The target is an AraC family bacterial regulatory helix-turn-helix protein from Janthinobacterium agaricidamnosum.

Target sequence: MHHLTESLSVEQLAQVAKMSTRNFARVFVKQMNVTPAQFVQQVRIATARHLLENSGLALKTIAYHCGFGSPARMRVVFARHVGMTPHRYRDSLRRREPEG

Starting nanobody, numbered sequentially like the target: QVQLQESGGGLVQAGGSLRLSCAASGNISSNYIVGWYRQAPGKEREFVAGIYRDMTDYADSVKGRFTISRDNAKNTVYLQMNSLKPEDTAVYYCAAYKRYVPKSYWGQGTQVTVSS

This is the structural model for those sequences.
């Protein structure tokens, strides 16, 4: 996992596995029952959920740290996978979100 | 696998200043968020400040008085606490969050006591 500490992408995963991206994707789906892209998104979502639950960090900081590229992108992807926006998710776990 | 050690706590008069340090045993590169939290007796642990690369976040109660900073060469994050109030009395903890790992790494805490 050493090379994955800087960024998480299908290309990076394939490089660590020493395969072409096409071959890596084929093998990965066979082994994991999800595409590498789906897996990457699952990891980003899991990390974001953890920070939303366990930190007071601003949504912008979480979005960039988790690799969504922007708060707007995180909102879209998170809502699609979790069923609510990051802001609402955090509010549902806490009575009131402290102002940041 | 990172281990965190806080230091710099102590007793200080209201209006005074302290600087807390969070030293890491492992490489806390730009892939980590580092945050400061505090817990006063009888209260829930609360977020104080956090840093990720050039981005900083502060709780409203400390904004303008506290400054978080990072020295990558020393693998250390600092919390400069100015204009201290008795309400700032708490055990202060640093925590780290590694990119792409839904896990928190915590220090053992350092006591800050602000007397009036």
């Amino acid at each position: 996992m050493h090379h994955l500490t800087e960024s998480l992408s299908v290309e990076q995963l394939a490089q660590v596995a020493k395969m072409s991206t096409r071959n890596f994707a084929r093998v990965f789906v066979k082994q994991m029952n999800v595409t590498p892209a789906q897996f990457v998104q699952q990891v980003r979502i899991a990390t974001a959920r953890h920070l939303l639950e366990n930190s007071g960090l601003a949504l912008k900081t979480i979005a960039y740290h988790c690799g969504f590229g922007s708060p707007a992108r995180m909102r879209v992807v998170f809502a699609r996978h979790v069923g609510m926006t990051p802001h609402r998710y955090r509010d549902s776990l806490r009575r009131r979100e402290p102002e940041g | 696998q990172v281990q965190l050690q806080e230091s710099g706590g102590g007793l200080v008069q209201a209006g005074g200043s302290l600087r807390l340090s969070c030293a890491a045993s492992g490489n806390i590169s730009s892939n980590y968020i580092v945050g400061w939290y505090r817990q006063a007796p009888g209260k829930e642990r609360e977020f104080v400040a956090g840093i990720y690369r050039d981005m900083t976040d502060y709780a409203d109660s400390v904004k303008g008085r506290f400054t978080i900073s990072r020295d990558n060469a020393k693998n250390t994050v600092y919390l400069q606490m100015n204009s201290l109030k008795p309400e700032d009395t708490a055990v202060y903890y640093c925590a780290a969050y590694k990119r792409y790992v839904p896990k928190s790494y915590w220090g053992q805490g350092t006591q800050v006591t602000v007397s009036s």

Every structure and outcome here is a model's prediction about the interface, not a laboratory measurement.

## Step 1: Position 100

Problem: How does the starting binder respond to p.Tyr100Asn in its CDR3 loop?

Solution: The predicted effect is negative. Tyr100 packs against target Ser7, Leu8 and Val43 and hydrogen-bonds to Leu8's backbone. With asparagine, the binder adopts a different pose and this residue only grazes target Arg49. A small amide probably cannot replace the ring on this largely nonpolar patch.

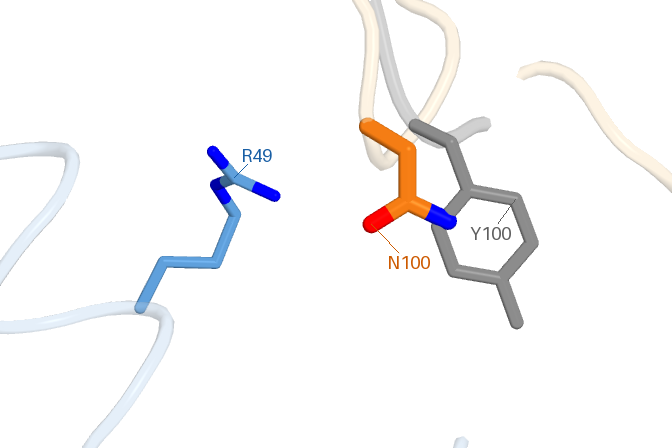
p.Tyr100Asn near target Arg49, with the old binder laid onto the new pose (old side chain gray, new orange, target blue). Each close-up shows one of several predicted models, with close polar atoms joined by dashes; the text goes by what most predictions agree on, which may be fewer bonds.

## Step 2: Position 99

Problem: What does p.Arg99Gln do in CDR3?

Solution: It outperforms the starting design in silico and becomes the baseline. Arg99 hydrogen-bonds to the backbones of target Glu6, Tyr64 and His65. Gln99 keeps only the bonds and packing with His65. The contacts don't explain the gain, though a shorter, neutral side chain may be easier to accommodate.

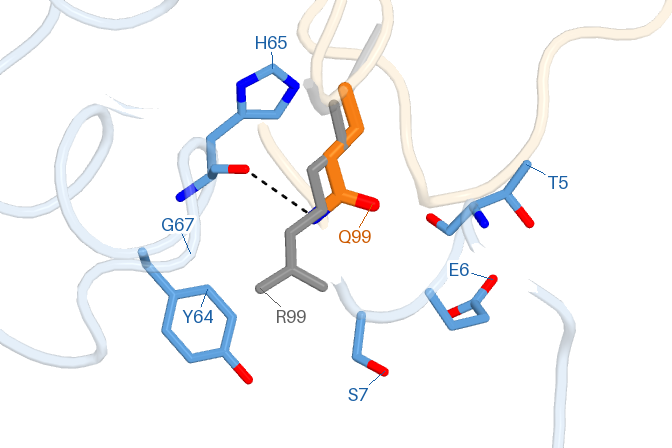
p.Arg99Gln with target Glu6, Tyr64 and His65.

## Step 3: Position 97

Problem: What follows from p.Tyr97Glu in CDR3?

Solution: The variant underperforms in silico and is dropped. Glu97 still packs on target His50 and Leu51 and adds a hydrogen bond to His50, but loses the tyrosine's bond to Asn54. Backbone bonds from binder positions 31, 97 and 99 to target His65 also vanish, although binder Tyr100 regains its bond to Leu8. A charge beside leucine probably fits less well than a ring.

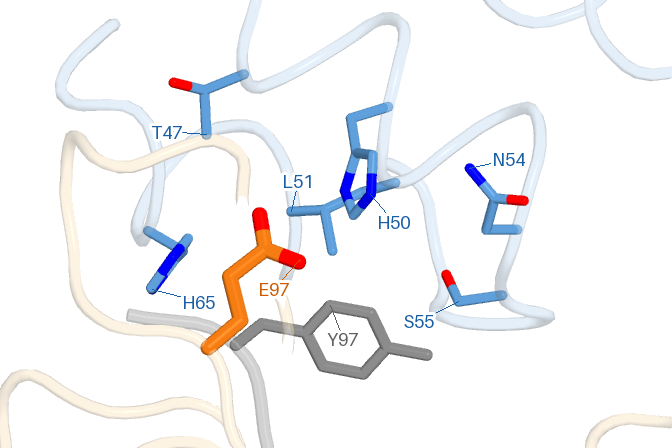
p.Tyr97Glu with target His50, Leu51, Asn54 and His65.

## Step 4: Positions 99 and 100

Problem: How do p.Gln99Leu and p.Tyr100Phe fare together?

Solution: The predicted effect is strongly negative, so the baseline stays. No reliable pose emerges. Leucine lacks the amide that lets Gln99 bond to target His65's backbone, and phenylalanine lacks tyrosine's hydroxyl. Either loss could matter.

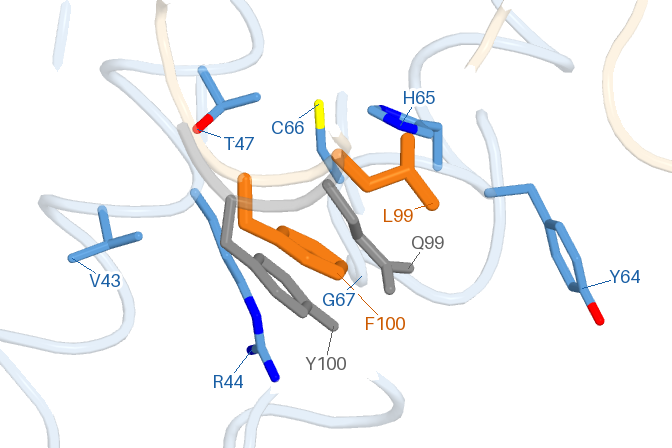
p.Gln99Leu and p.Tyr100Phe laid onto the earlier pose, near target Val43 and His65.

## Step 5: Position 100

Problem: What happens with p.Tyr100Lys?

Solution: It badly underperforms in silico and is discarded. Tyr100 rests on target Ser7, Leu8 and Val43, whereas the lysine variant cannot be placed with confidence. A flexible, charged chain is likely a poor substitute for a flat ring here.

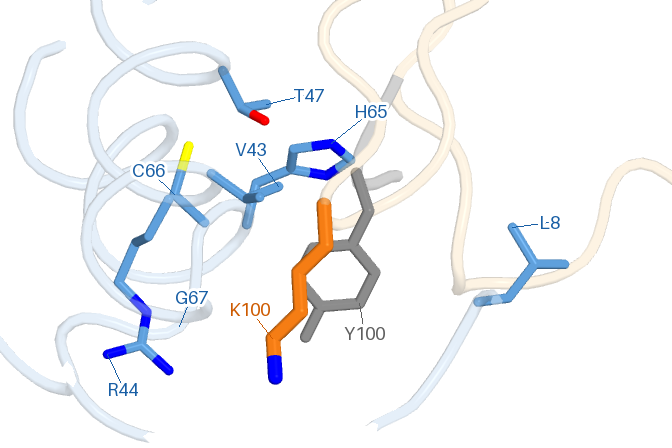
p.Tyr100Lys with target Leu8, Val43 and Arg44.

## Step 6: Position 103

Problem: Does p.Lys103Ser in CDR3 change the prediction?

Solution: The predicted effect is neutral, and lysine stays. Lys103 merely brushes target His50, while Ser103 bonds to it through the binder's backbone. That needs no particular side chain, which may explain the tolerance.

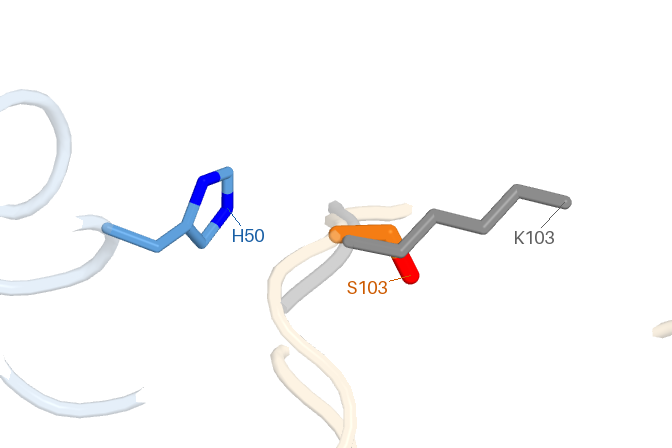
p.Lys103Ser beside target His50.

## Step 7: Positions 33 and 97

Problem: What comes of pairing p.Ile33Leu in CDR1 with p.Tyr97Glu?

Solution: The pair underperforms by a wide margin in silico and is dropped. Like isoleucine, Leu33 packs on target Leu51, Leu57 and His65. Glu97 keeps only Leu51, and the backbone bonds to His65 again disappear. The decline exceeds that with Glu97 alone, suggesting that leucine's different branching adds a cost in this combination.

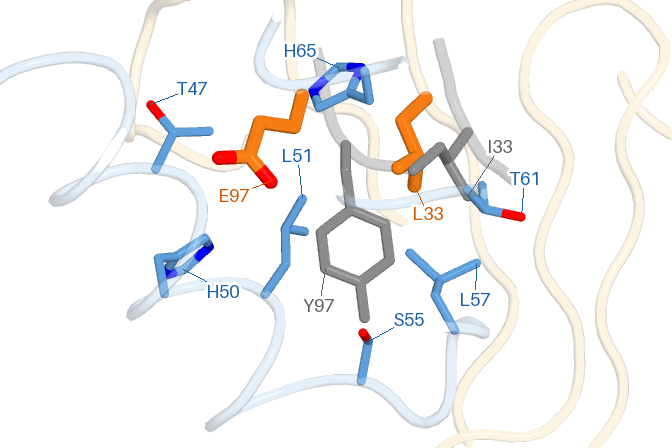
p.Ile33Leu and p.Tyr97Glu with target Leu51, Leu57 and His65.

## Step 8: Positions 33 and 52

Problem: What about p.Ile33Ala with p.Tyr52Trp in CDR2?

Solution: The predicted effect is positive, and both replacements join Gln99 in the baseline. Ala33 gives up target Leu51 and Leu57 but keeps His65. Trp52 retains target Thr61 and His65 while losing Tyr64. Binder Tyr97 now reaches target Ser55 and Leu57, and framework Tyr37 trades packing on Ser55 for a hydrogen bond to Gly56's backbone. Shrinking one side chain may make room for larger neighbors, but neither replacement can be credited alone.

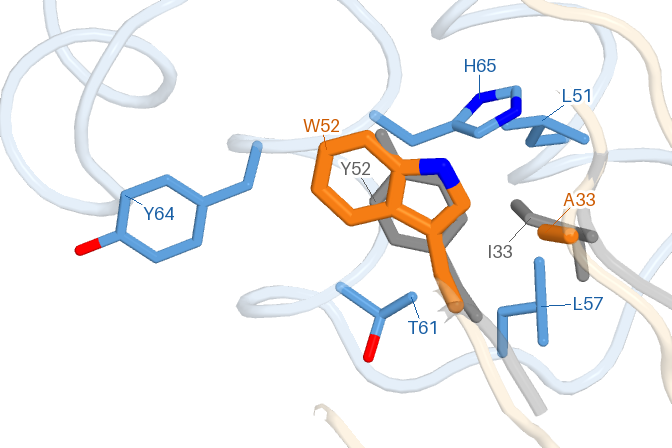
p.Ile33Ala and p.Tyr52Trp with target Leu51, Leu57, Thr61 and His65.

## Step 9: Positions 33 and 102

Problem: How does the baseline take p.Ala33Ile plus p.Pro102Tyr in CDR3?

Solution: The predicted effect is sharply negative, and neither is kept. In the baseline, Ala33 touches target His65, and Pro102 packs on and backbone-bonds to target His50. The variant has no dependable pose. Isoleucine might crowd binder Trp52, or losing proline might loosen the loop.

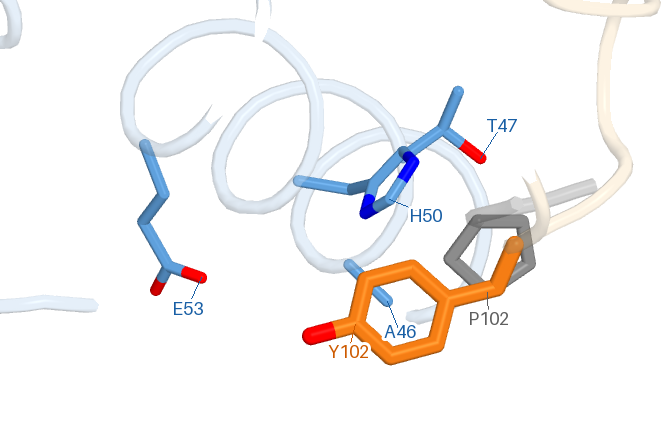
p.Pro102Tyr with target Ala46, Thr47 and His50.

## Step 10: Position 100

Problem: What is the effect of p.Tyr100Glu?

Solution: This variant heavily underperforms in silico, so tyrosine remains. Tyr100 now lies against target Leu8 and Cys66, and glutamate leaves the pose uncertain. Since both charges fare poorly here, the site probably favors a large, uncharged surface.

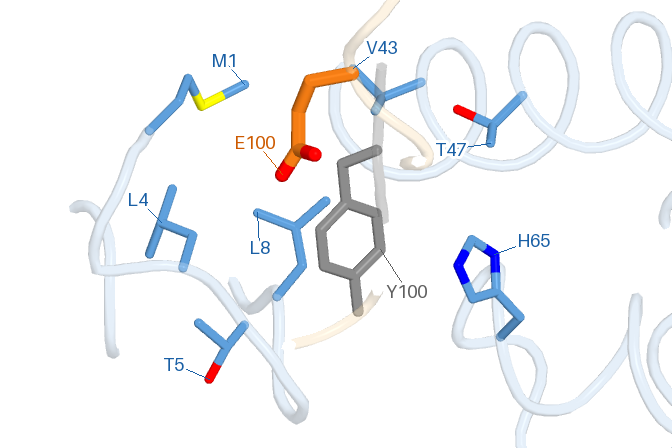
p.Tyr100Glu laid onto the earlier pose, near target Leu8, Val43 and His65.

## Step 11: Position 98

Problem: Does p.Lys98Arg in CDR3 make a difference?

Solution: It roughly matches the baseline in silico and is not adopted. Both side chains are long and positively charged, and both only skim target His65, so little change makes sense.

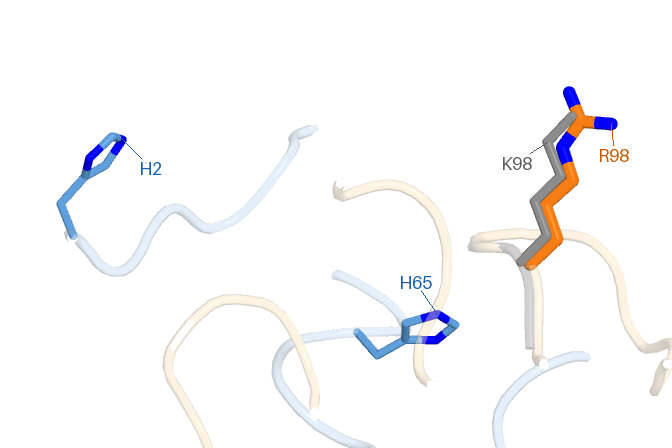
p.Lys98Arg with target His2 and His65.

## Step 12: Position 32

Problem: Where does p.Tyr32Leu in CDR1 leave the design?

Solution: The predicted effect is negligible, and the baseline stands. Tyr32 hardly meets target His65, and Leu32 makes no lasting contact, though binder Asn31 recovers a backbone bond to His65. This ring seems peripheral to the interface.

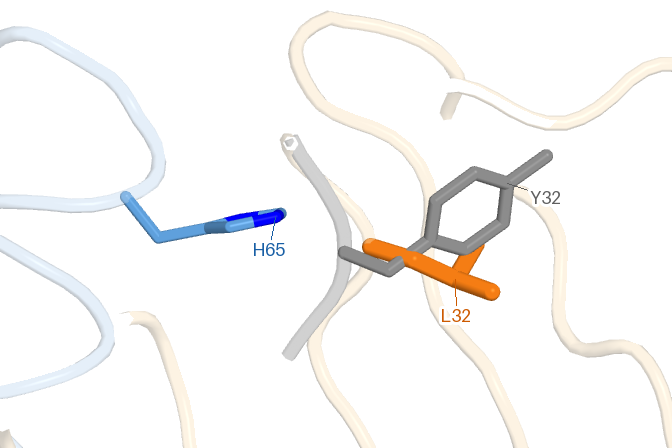
p.Tyr32Leu near target His65.

## Step 13: Positions 100 and 104

Problem: What do p.Tyr100His and p.Ser104Glu do together in CDR3?

Solution: They underperform severely in silico and are set aside. No convincing pose remains. Histidine offers target Leu8 and Cys66 a smaller, more polar ring, while glutamate could disrupt Ser104's hydrogen bonds to target His50. Their effects cannot be separated.

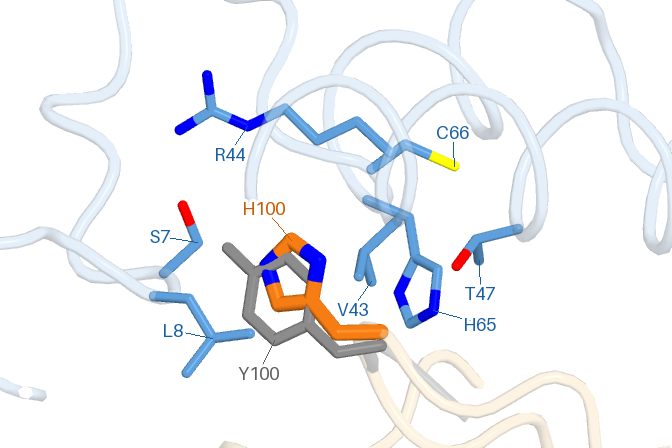
p.Tyr100His with target Leu8, Val43 and Cys66.

## Step 14: Position 33

Problem: How does p.Ala33Lys fare?

Solution: Its predicted effect is large and negative, so alanine stays. Ala33 fits against target His65, but the lysine variant finds no clear pose. A long, charged side chain probably suits neither the available space nor nearby target Leu51 and Leu57.

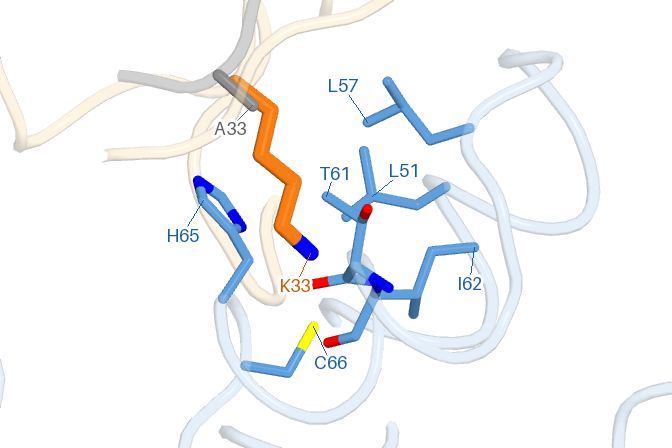
p.Ala33Lys laid onto the earlier pose, near target Leu51, Leu57 and His65.

## Step 15: Positions 52 and 101

Problem: What results from p.Trp52Tyr with p.Val101Leu in CDR3?

Solution: In silico the pair greatly underperforms, and it is dropped. Tyr52 keeps target Thr61 and His65 and regains Tyr64. Leu101 makes a backbone bond to target Thr47, which valine scarcely reaches, but binder Pro102 loses its bond to His50. The contacts don't explain so large a decline. Tyrosine may leave a gap beside binder Ala33, or leucine may displace CDR3.

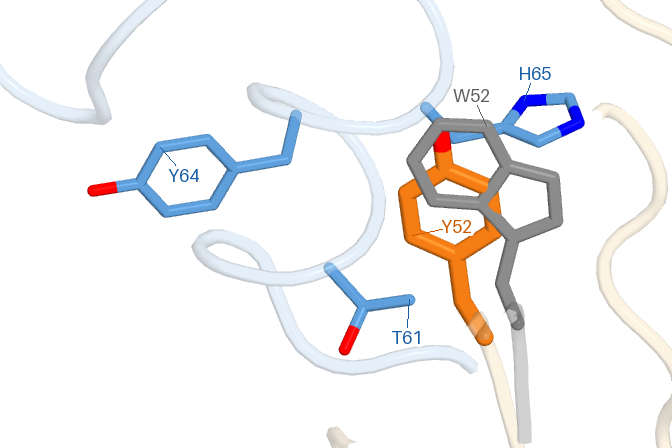
p.Trp52Tyr with target Thr61, Tyr64 and His65.

## Step 16: Position 31

Problem: What does p.Asn31Leu do in CDR1?

Solution: The predicted effect is strongly negative, and asparagine is retained. Asn31 packs on target Thr5, while leucine yields no trustworthy pose. That modest contact hardly accounts for the result. Asparagine may support the loop's shape or better suit these polar surroundings.

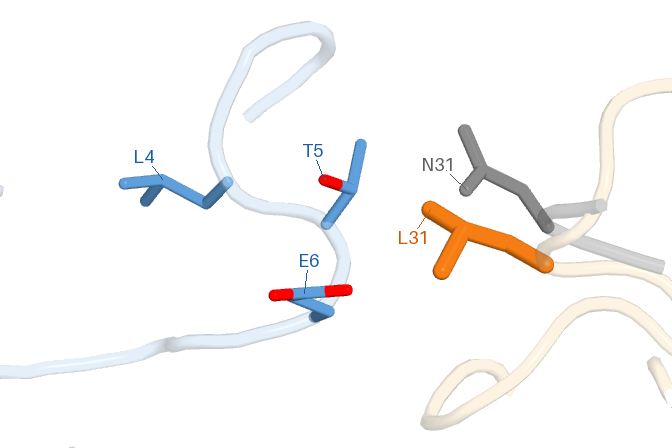
p.Asn31Leu laid onto the earlier pose, near target Leu4, Thr5 and Glu6.

## Step 17: Positions 52 and 100

Problem: How do p.Trp52Asn and p.Tyr100Asn compare with the baseline?

Solution: They underperform by far in silico and are not kept. The pose becomes unreliable once small amides replace the rings lying against target Thr61 and His65 (Trp52) and Leu8 and Cys66 (Tyr100). Lost packing is a plausible cause. Asn100 alone was unfavorable earlier, so Asn52's share is unknown.

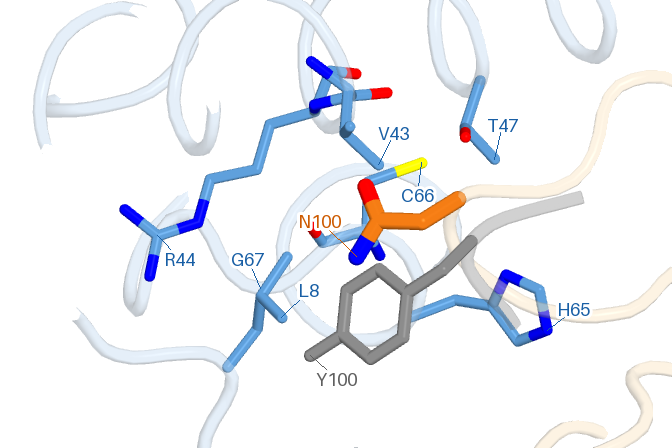
p.Tyr100Asn laid onto the earlier pose, near target Leu8, Val43 and Cys66.

## What the predictions favor

The best design comes from step 8 and carries p.Ile33Ala, p.Tyr52Trp and p.Arg99Gln. It far outperforms the start in silico, with moderate confidence in its predicted interface.

Final sequence: QVQLQESGGGLVQAGGSLRLSCAASGNISSNYAVGWYRQAPGKEREFVAGIWRDMTDYADSVKGRFTISRDNAKNTVYLQMNSLKPEDTAVYYCAAYKQYVPKSYWGQGTQVTVSS

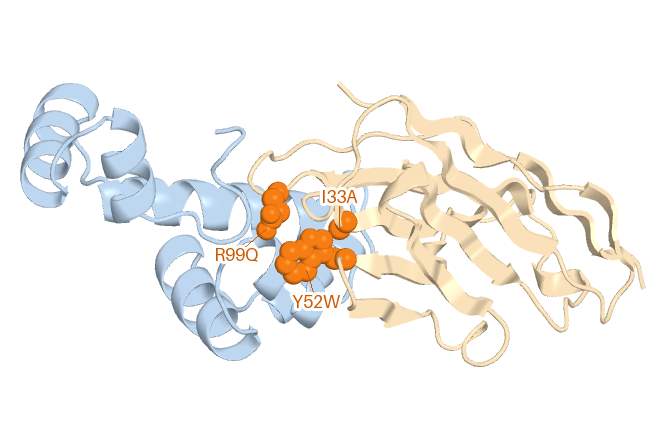
The final complex, with the target pale blue, the binder pale orange and side chains that differ from the start as orange spheres.

The predictions favor a binder that surrounds target His65, with a neutral glutamine at 99 bonding to its backbone and a small Ala33 paired with a large Trp52. They favor tyrosine at 97, over target Leu51 and Leu57, and at 100, against target Leu8 and Cys66. Asn31 is worth keeping beside target Thr5.

Binder Pro102 through Ser104 engage target His50, largely by backbone hydrogen bonds. Binder Tyr37, Phe47, Met55 and Asp57 cover the target from Gly56 to Tyr64, though their preferences are untested. Positions 32, 98 and 103 tolerate the replacements tried.

The predictions argue against lysine at 33, glutamate at 97, leucine at 31, and charged or small polar side chains at 100.